Engineer: The target is a MarR family DNA-binding transcriptional regulator from Brevundimonas: MAYDATTGAAPRRSRRRNALLEALELFRAADPNVRLSTVLAFLYLCENEGFCISELAAASGMTLATASRASRSLIAPGAPGALAPALGLAELRPLGKVRALHLSPAGRDLRDRLDATIVQATTII

The starting antibody Fv, numbered sequentially along each chain, is: VH: DVQLQESGPGLVKPSQSLSLTCSVTGYSITRPNQLNWIRQFPGNKLEWMGYIIYNGGTRYNPSLKNRVSITRDTSKNQFFLKLNSVTAEDTARYYCTRLKEGFDYWGQGTLVTVSA VL: DIVMTQSQKFMSTSVGDRVSITCKASQNVDDLLAWYQQKPGQSPKLLIYSASDRYTGVPDRFTGSGSGTDFTLTINNMKSEDLADYFCQQMSGNVFTFGAGTKLELK

Analyst: All structures and binding effects here are inferred by computation, not observed.

Engineer: Suppose the first round brings in heavy Q34F in CDR-H1 and heavy R59Q in CDR-H2. Does the antibody become a poorer binder?

Analyst: No, a better one in the prediction, and this becomes the baseline. Heavy Q34 only grazes target A57 and A58, whereas phenylalanine rests against them, plausibly covering a nonpolar patch of helix. Heavy position 59 loses its faint contact with target G61 and T63. Elsewhere, light D30 gains a salt bridge to target R72. Neither swap can be credited alone.

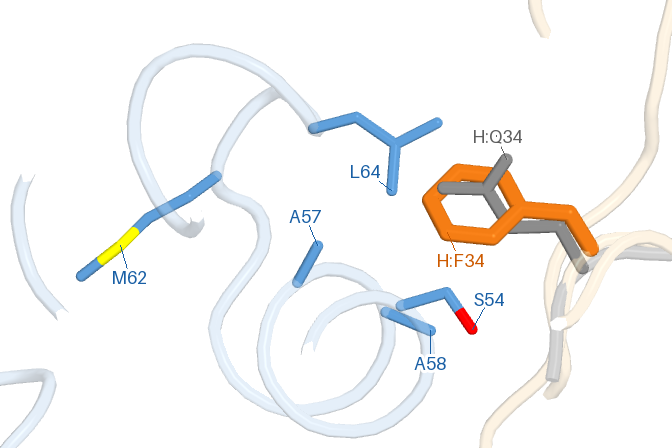
Heavy Q34F beside target A57 and A58, with the old side chain gray, the new one orange and target residues blue. The close-ups each come from a single predicted structure, whose polar contacts are dashed; the text goes by what most predictions agree on, which may be fewer bonds.

Engineer: What is the expected effect of heavy F34Y with light D30Y, in CDR-L1?

Analyst: They are expected to diminish binding sharply, leaving no reliable pose. One adds a hydroxyl to the ring lying against target A57 and A58, and the other removes the charge that pairs with target R69 and R72. Either could be responsible.

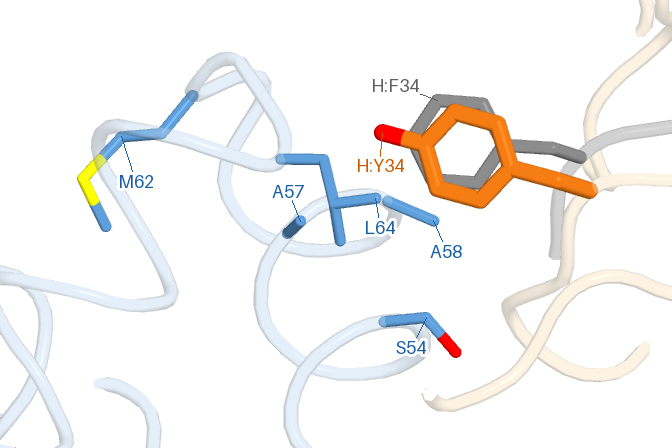
Heavy F34Y with target S54, A57, A58, M62 and L64.

Engineer: Would you expect heavy L99W and K100N, both in CDR-H3, to loosen the hold?

Analyst: No, the predicted hold is about unchanged, so the baseline stays. Tryptophan presses on target S54 and L64, which leucine only brushes. Asparagine keeps lysine's contact with target C52 and V98 and hydrogen-bonds to S54, but lacks the salt bridge to E55. Gains and losses may cancel.

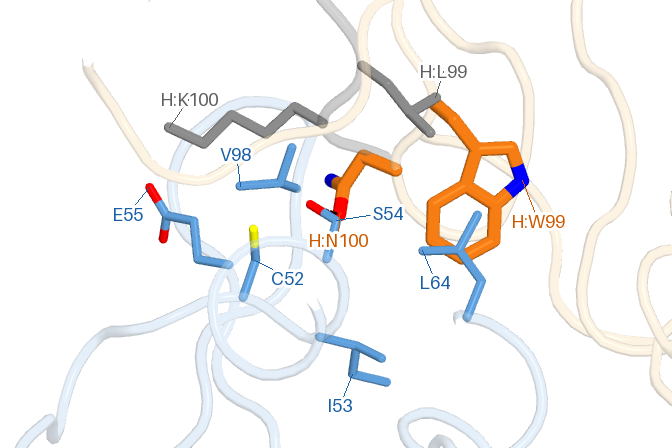
Heavy L99W and K100N with target C52, S54, E55, L64 and V98.

Engineer: Suppose we have heavy P32L in CDR-H1 and light S92K in CDR-L3. Is that a poorer binder?

Analyst: Yes, far poorer by prediction, with no dependable placement on the target. Heavy P32 sits against target E55 and A59, and its rigid ring may shape the loop. Light S92 skims target A65, so lysine could bring positive charge near target R69. The two effects cannot be separated.

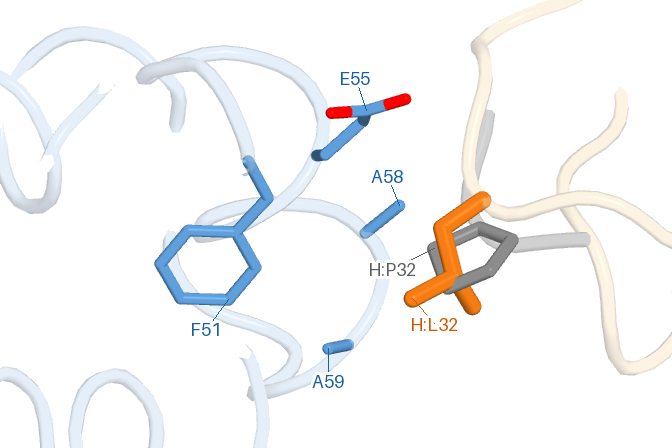
Heavy P32L with target F51, E55, A58 and A59.

Engineer: What should heavy F34E alone do to binding?

Analyst: It is expected to weaken binding greatly, and no convincing complex emerges. The ring against target A57 and A58 gives way to a carboxylate. Alanines cannot compensate a buried charge, so I infer that this spot favors a nonpolar partner.

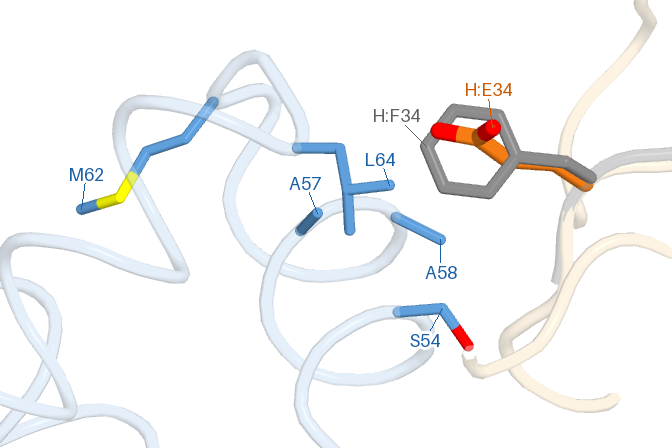
Heavy F34E with target S54, A57, A58, M62 and L64.

Engineer: Would light D53S, in CDR-L2, loosen the hold?

Analyst: Yes, the modelled hold loosens. Aspartate forms a salt bridge with R99 on a target strand, while serine, small and neutral, makes no lasting contact. The salt bridge to target R72 also passes from light D30 to D31.

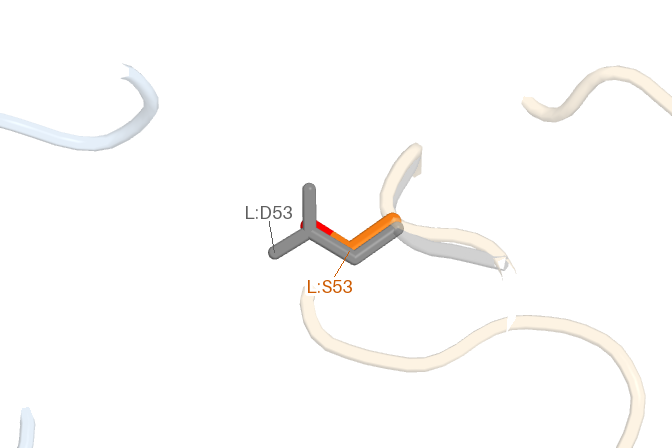
Light D53S, with the old binder laid onto the new pose and no target residue close enough to draw.

Engineer: Suppose heavy P32A comes with light L32F, in CDR-L1. Does binding suffer?

Analyst: Yes, severely in the prediction, which settles on no trustworthy pose. Alanine gives up the proline ring beside target E55 and A59, while phenylalanine adds bulk where leucine meets the target helix at A65 and S68. A looser loop or crowding could explain it.

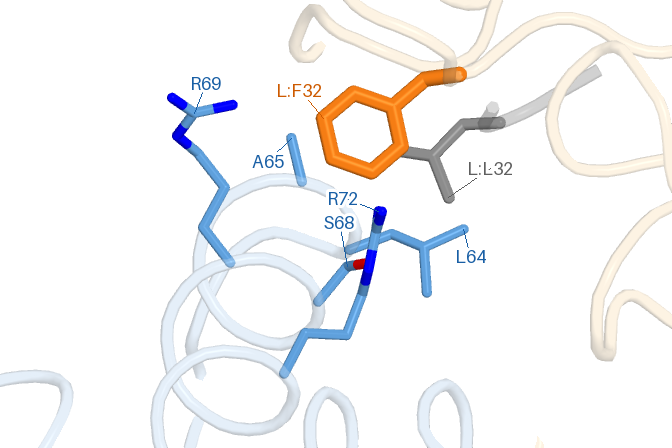
Light L32F with target L64, A65, S68, R69 and R72.

Engineer: What do you expect from light L32W with light Y55F, in CDR-L2?

Analyst: A large predicted loss, again without a credible pose. Light Y55 makes only glancing contact with target K97 and loses just its hydroxyl. Tryptophan may be too large beside target A65 and S68, though the pairing leaves that unproven.

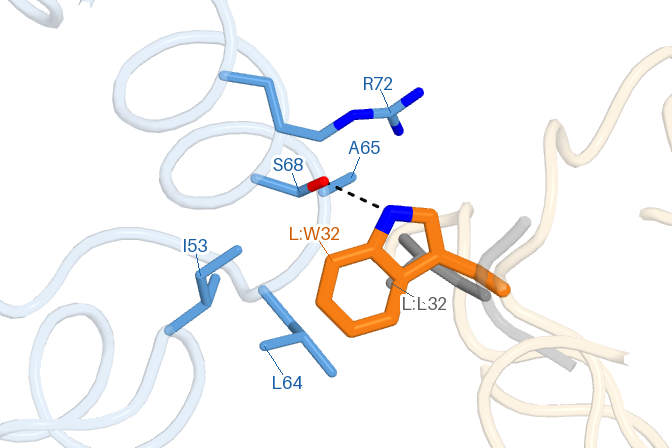
Light L32W with target I53, L64, A65, S68 and R72.

Engineer: Would you expect heavy K100M to loosen the hold?

Analyst: No, the computed hold is much the same, and the swap is not kept. Methionine still lies against target C52 and V98, but the salt bridge to E55 and backbone hydrogen bond to S54 disappear. Heavy E101 picks up a salt bridge to target R99. Lysine's charge appears dispensable.

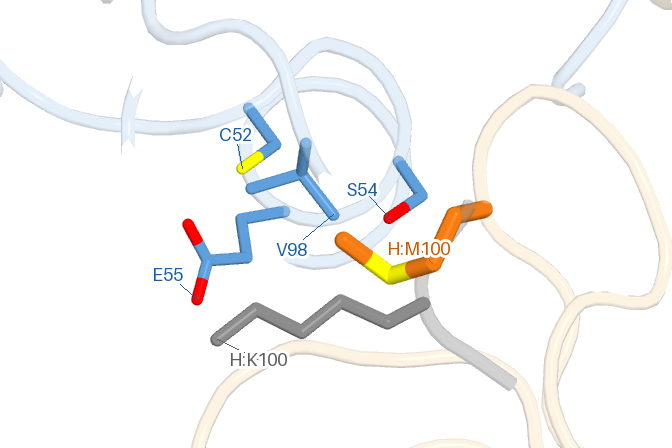
Heavy K100M with target C52, S54, E55 and V98.

Engineer: Suppose light D53Q is present. Is the binder poorer?

Analyst: No, it is predicted to be about as good, and the baseline keeps aspartate. Glutamine trades the salt bridge for packing against target R99. Since serine loses contact and fares worse, touching that arginine may matter more than pairing with its charge.

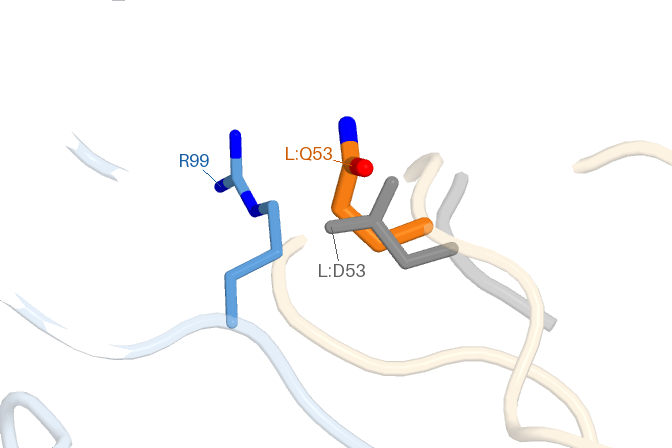
Light D53Q beside target R99.

Engineer: What is the expected effect of heavy K100Y?

Analyst: It is expected to enhance binding, and it joins the baseline. Tyrosine gives up the salt bridge to target E55, keeps contact with C52 and V98, and hydrogen-bonds to the backbone of R99. Heavy L99 takes over the backbone bond to target S54, and heavy E101 engages target I53 and R99. Heavy E101 also reaches target R99 with asparagine or methionine here, so tyrosine's ring and new hydrogen bond are likelier explanations.

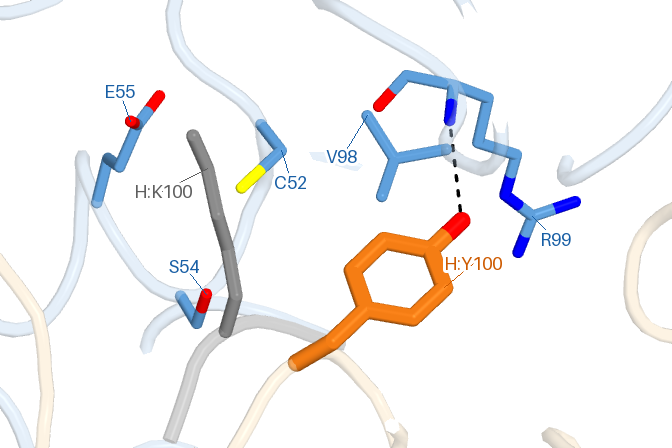
Heavy K100Y with target C52, S54, E55, V98 and R99.

Engineer: Would heavy L99D loosen this new baseline's hold?

Analyst: Yes, the predicted hold loosens drastically, and no pose is reliable. Leucine lies against target L64 while its backbone bonds to target S54. Aspartate probably puts a charge where nonpolar contact is needed.

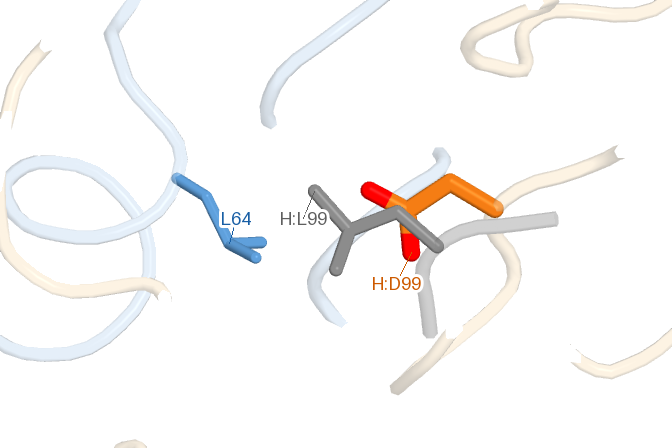
Heavy L99D beside target L64.

Engineer: Suppose light L32F returns, with light Y49R in the framework. Is that a poorer binder?

Analyst: Yes, a much poorer one as modelled. Phenylalanine extends leucine's contact with target A65 to S68 and R69, but light S92 loses its hydrogen bond to target R69. Light Y49 packs against target R99, and arginine instead sets two positive charges close together. Repulsion is plausible, although every round that enlarges light L32 also fares badly.

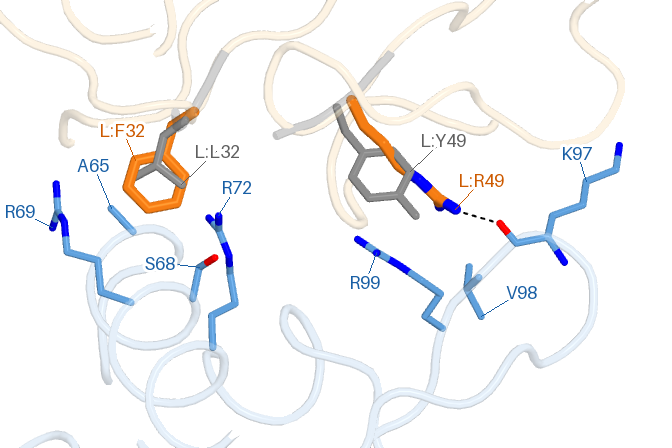
Light L32F and Y49R with target A65, S68, R69 and R99.

Engineer: What should heavy N33Q in CDR-H1 and heavy Y54F in CDR-H2 do?

Analyst: They are expected to diminish binding. The longer glutamine moves its hydrogen bond from target S54 to E55. Phenylalanine covers target A58 and A59 just as tyrosine does. The relocated bond or missing hydroxyl could matter, but the contacts give no clear explanation.

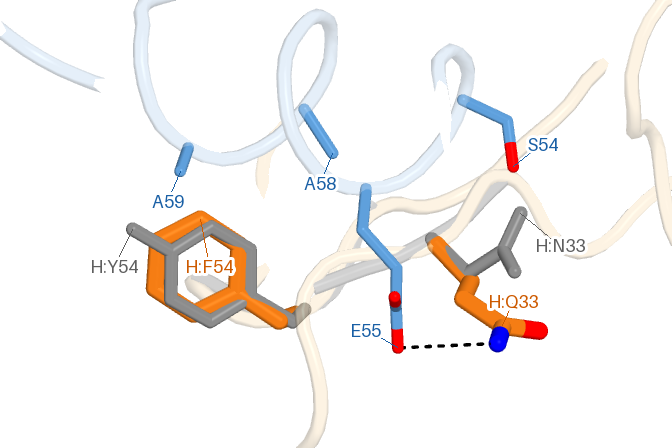
Heavy N33Q and Y54F with target S54, E55, A58 and A59.

Engineer: Would you expect heavy R31S, in CDR-H1, to loosen the hold?

Analyst: No, the predicted hold hardly changes, and arginine stays. Its salt bridge to target E55 vanishes, and serine makes no stable contact. As with heavy K100M, pairing with that glutamate seems to contribute little.

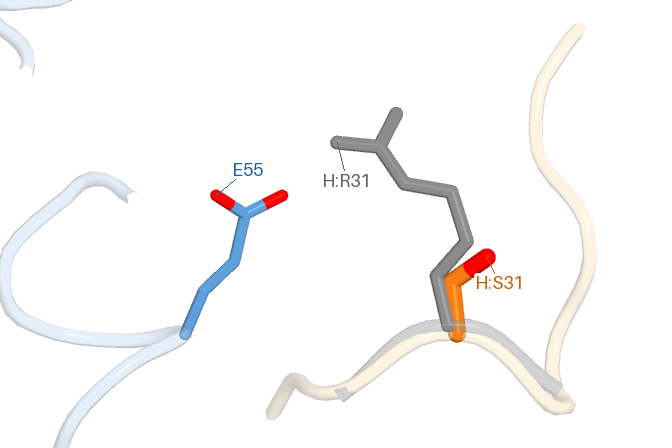
Heavy R31S beside target E55.

Engineer: Suppose heavy L99G is present. Does the binder get worse?

Analyst: Yes, far worse in the prediction, with no convincing pose. Glycine removes the side chain that meets target L64 and may loosen the backbone that bonds to target S54. Since it adds no charge, leucine's bulk itself seems to matter.

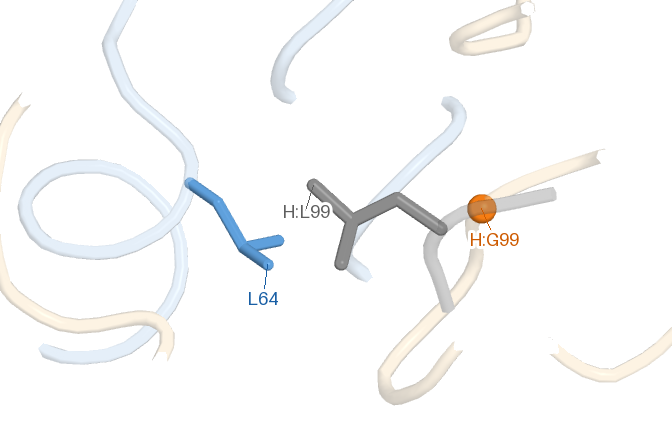
Heavy L99G beside target L64.

Engineer: What is the expected effect of heavy L99Y with heavy Y105H, also in CDR-H3?

Analyst: They are expected to reduce binding. Tyrosine at heavy 99 preserves the contacts with target S54 and L64, while histidine loses heavy Y105's slight touch on target K97. New contacts appear, including a hydrogen bond from light Y49 to target R99, so the contacts do not explain the decline, and neither swap is isolated.

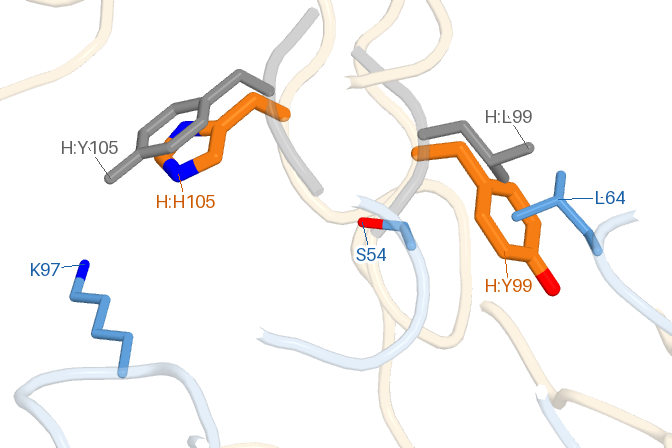
Heavy L99Y and Y105H with target S54, L64 and K97.

Engineer: Which design is best overall?

Analyst: The one carrying heavy Q34F, R59Q and K100Y. It is predicted to bind far better than the start, with moderate confidence in the modelled interface. Its sequence is: VH: DVQLQESGPGLVKPSQSLSLTCSVTGYSITRPNFLNWIRQFPGNKLEWMGYIIYNGGTQYNPSLKNRVSITRDTSKNQFFLKLNSVTAEDTARYYCTRLYEGFDYWGQGTLVTVSA VL: DIVMTQSQKFMSTSVGDRVSITCKASQNVDDLLAWYQQKPGQSPKLLIYSASDRYTGVPDRFTGSGSGTDFTLTINNMKSEDLADYFCQQMSGNVFTFGAGTKLELK

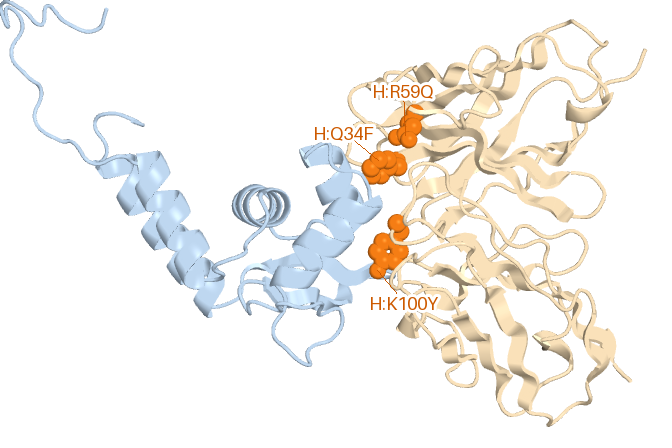
The final complex, with the target pale blue, the binder pale orange and side chains that differ from the start as orange spheres.

Engineer: What does this target want from a binder?

Analyst: The predictions favor nonpolar cover for target A57, A58 and L64, supplied by phenylalanine at heavy 34 and a sizeable hydrophobic residue such as leucine at heavy 99. At heavy 100 they favor tyrosine, which meets target C52 and V98 and bonds to the backbone of R99. Light 53 needs a side chain that engages target R99, either aspartate or glutamine. Salt bridges to target E55 look optional.

They argue against acids at heavy 34 or 99, glycine at heavy 99 and serine at light 53. On weaker evidence from paired swaps, they favor keeping heavy P32, N33 and Y54, keeping light D30 opposite target R69, and avoiding aromatic bulk at light 32 or positive charge facing the target's arginines.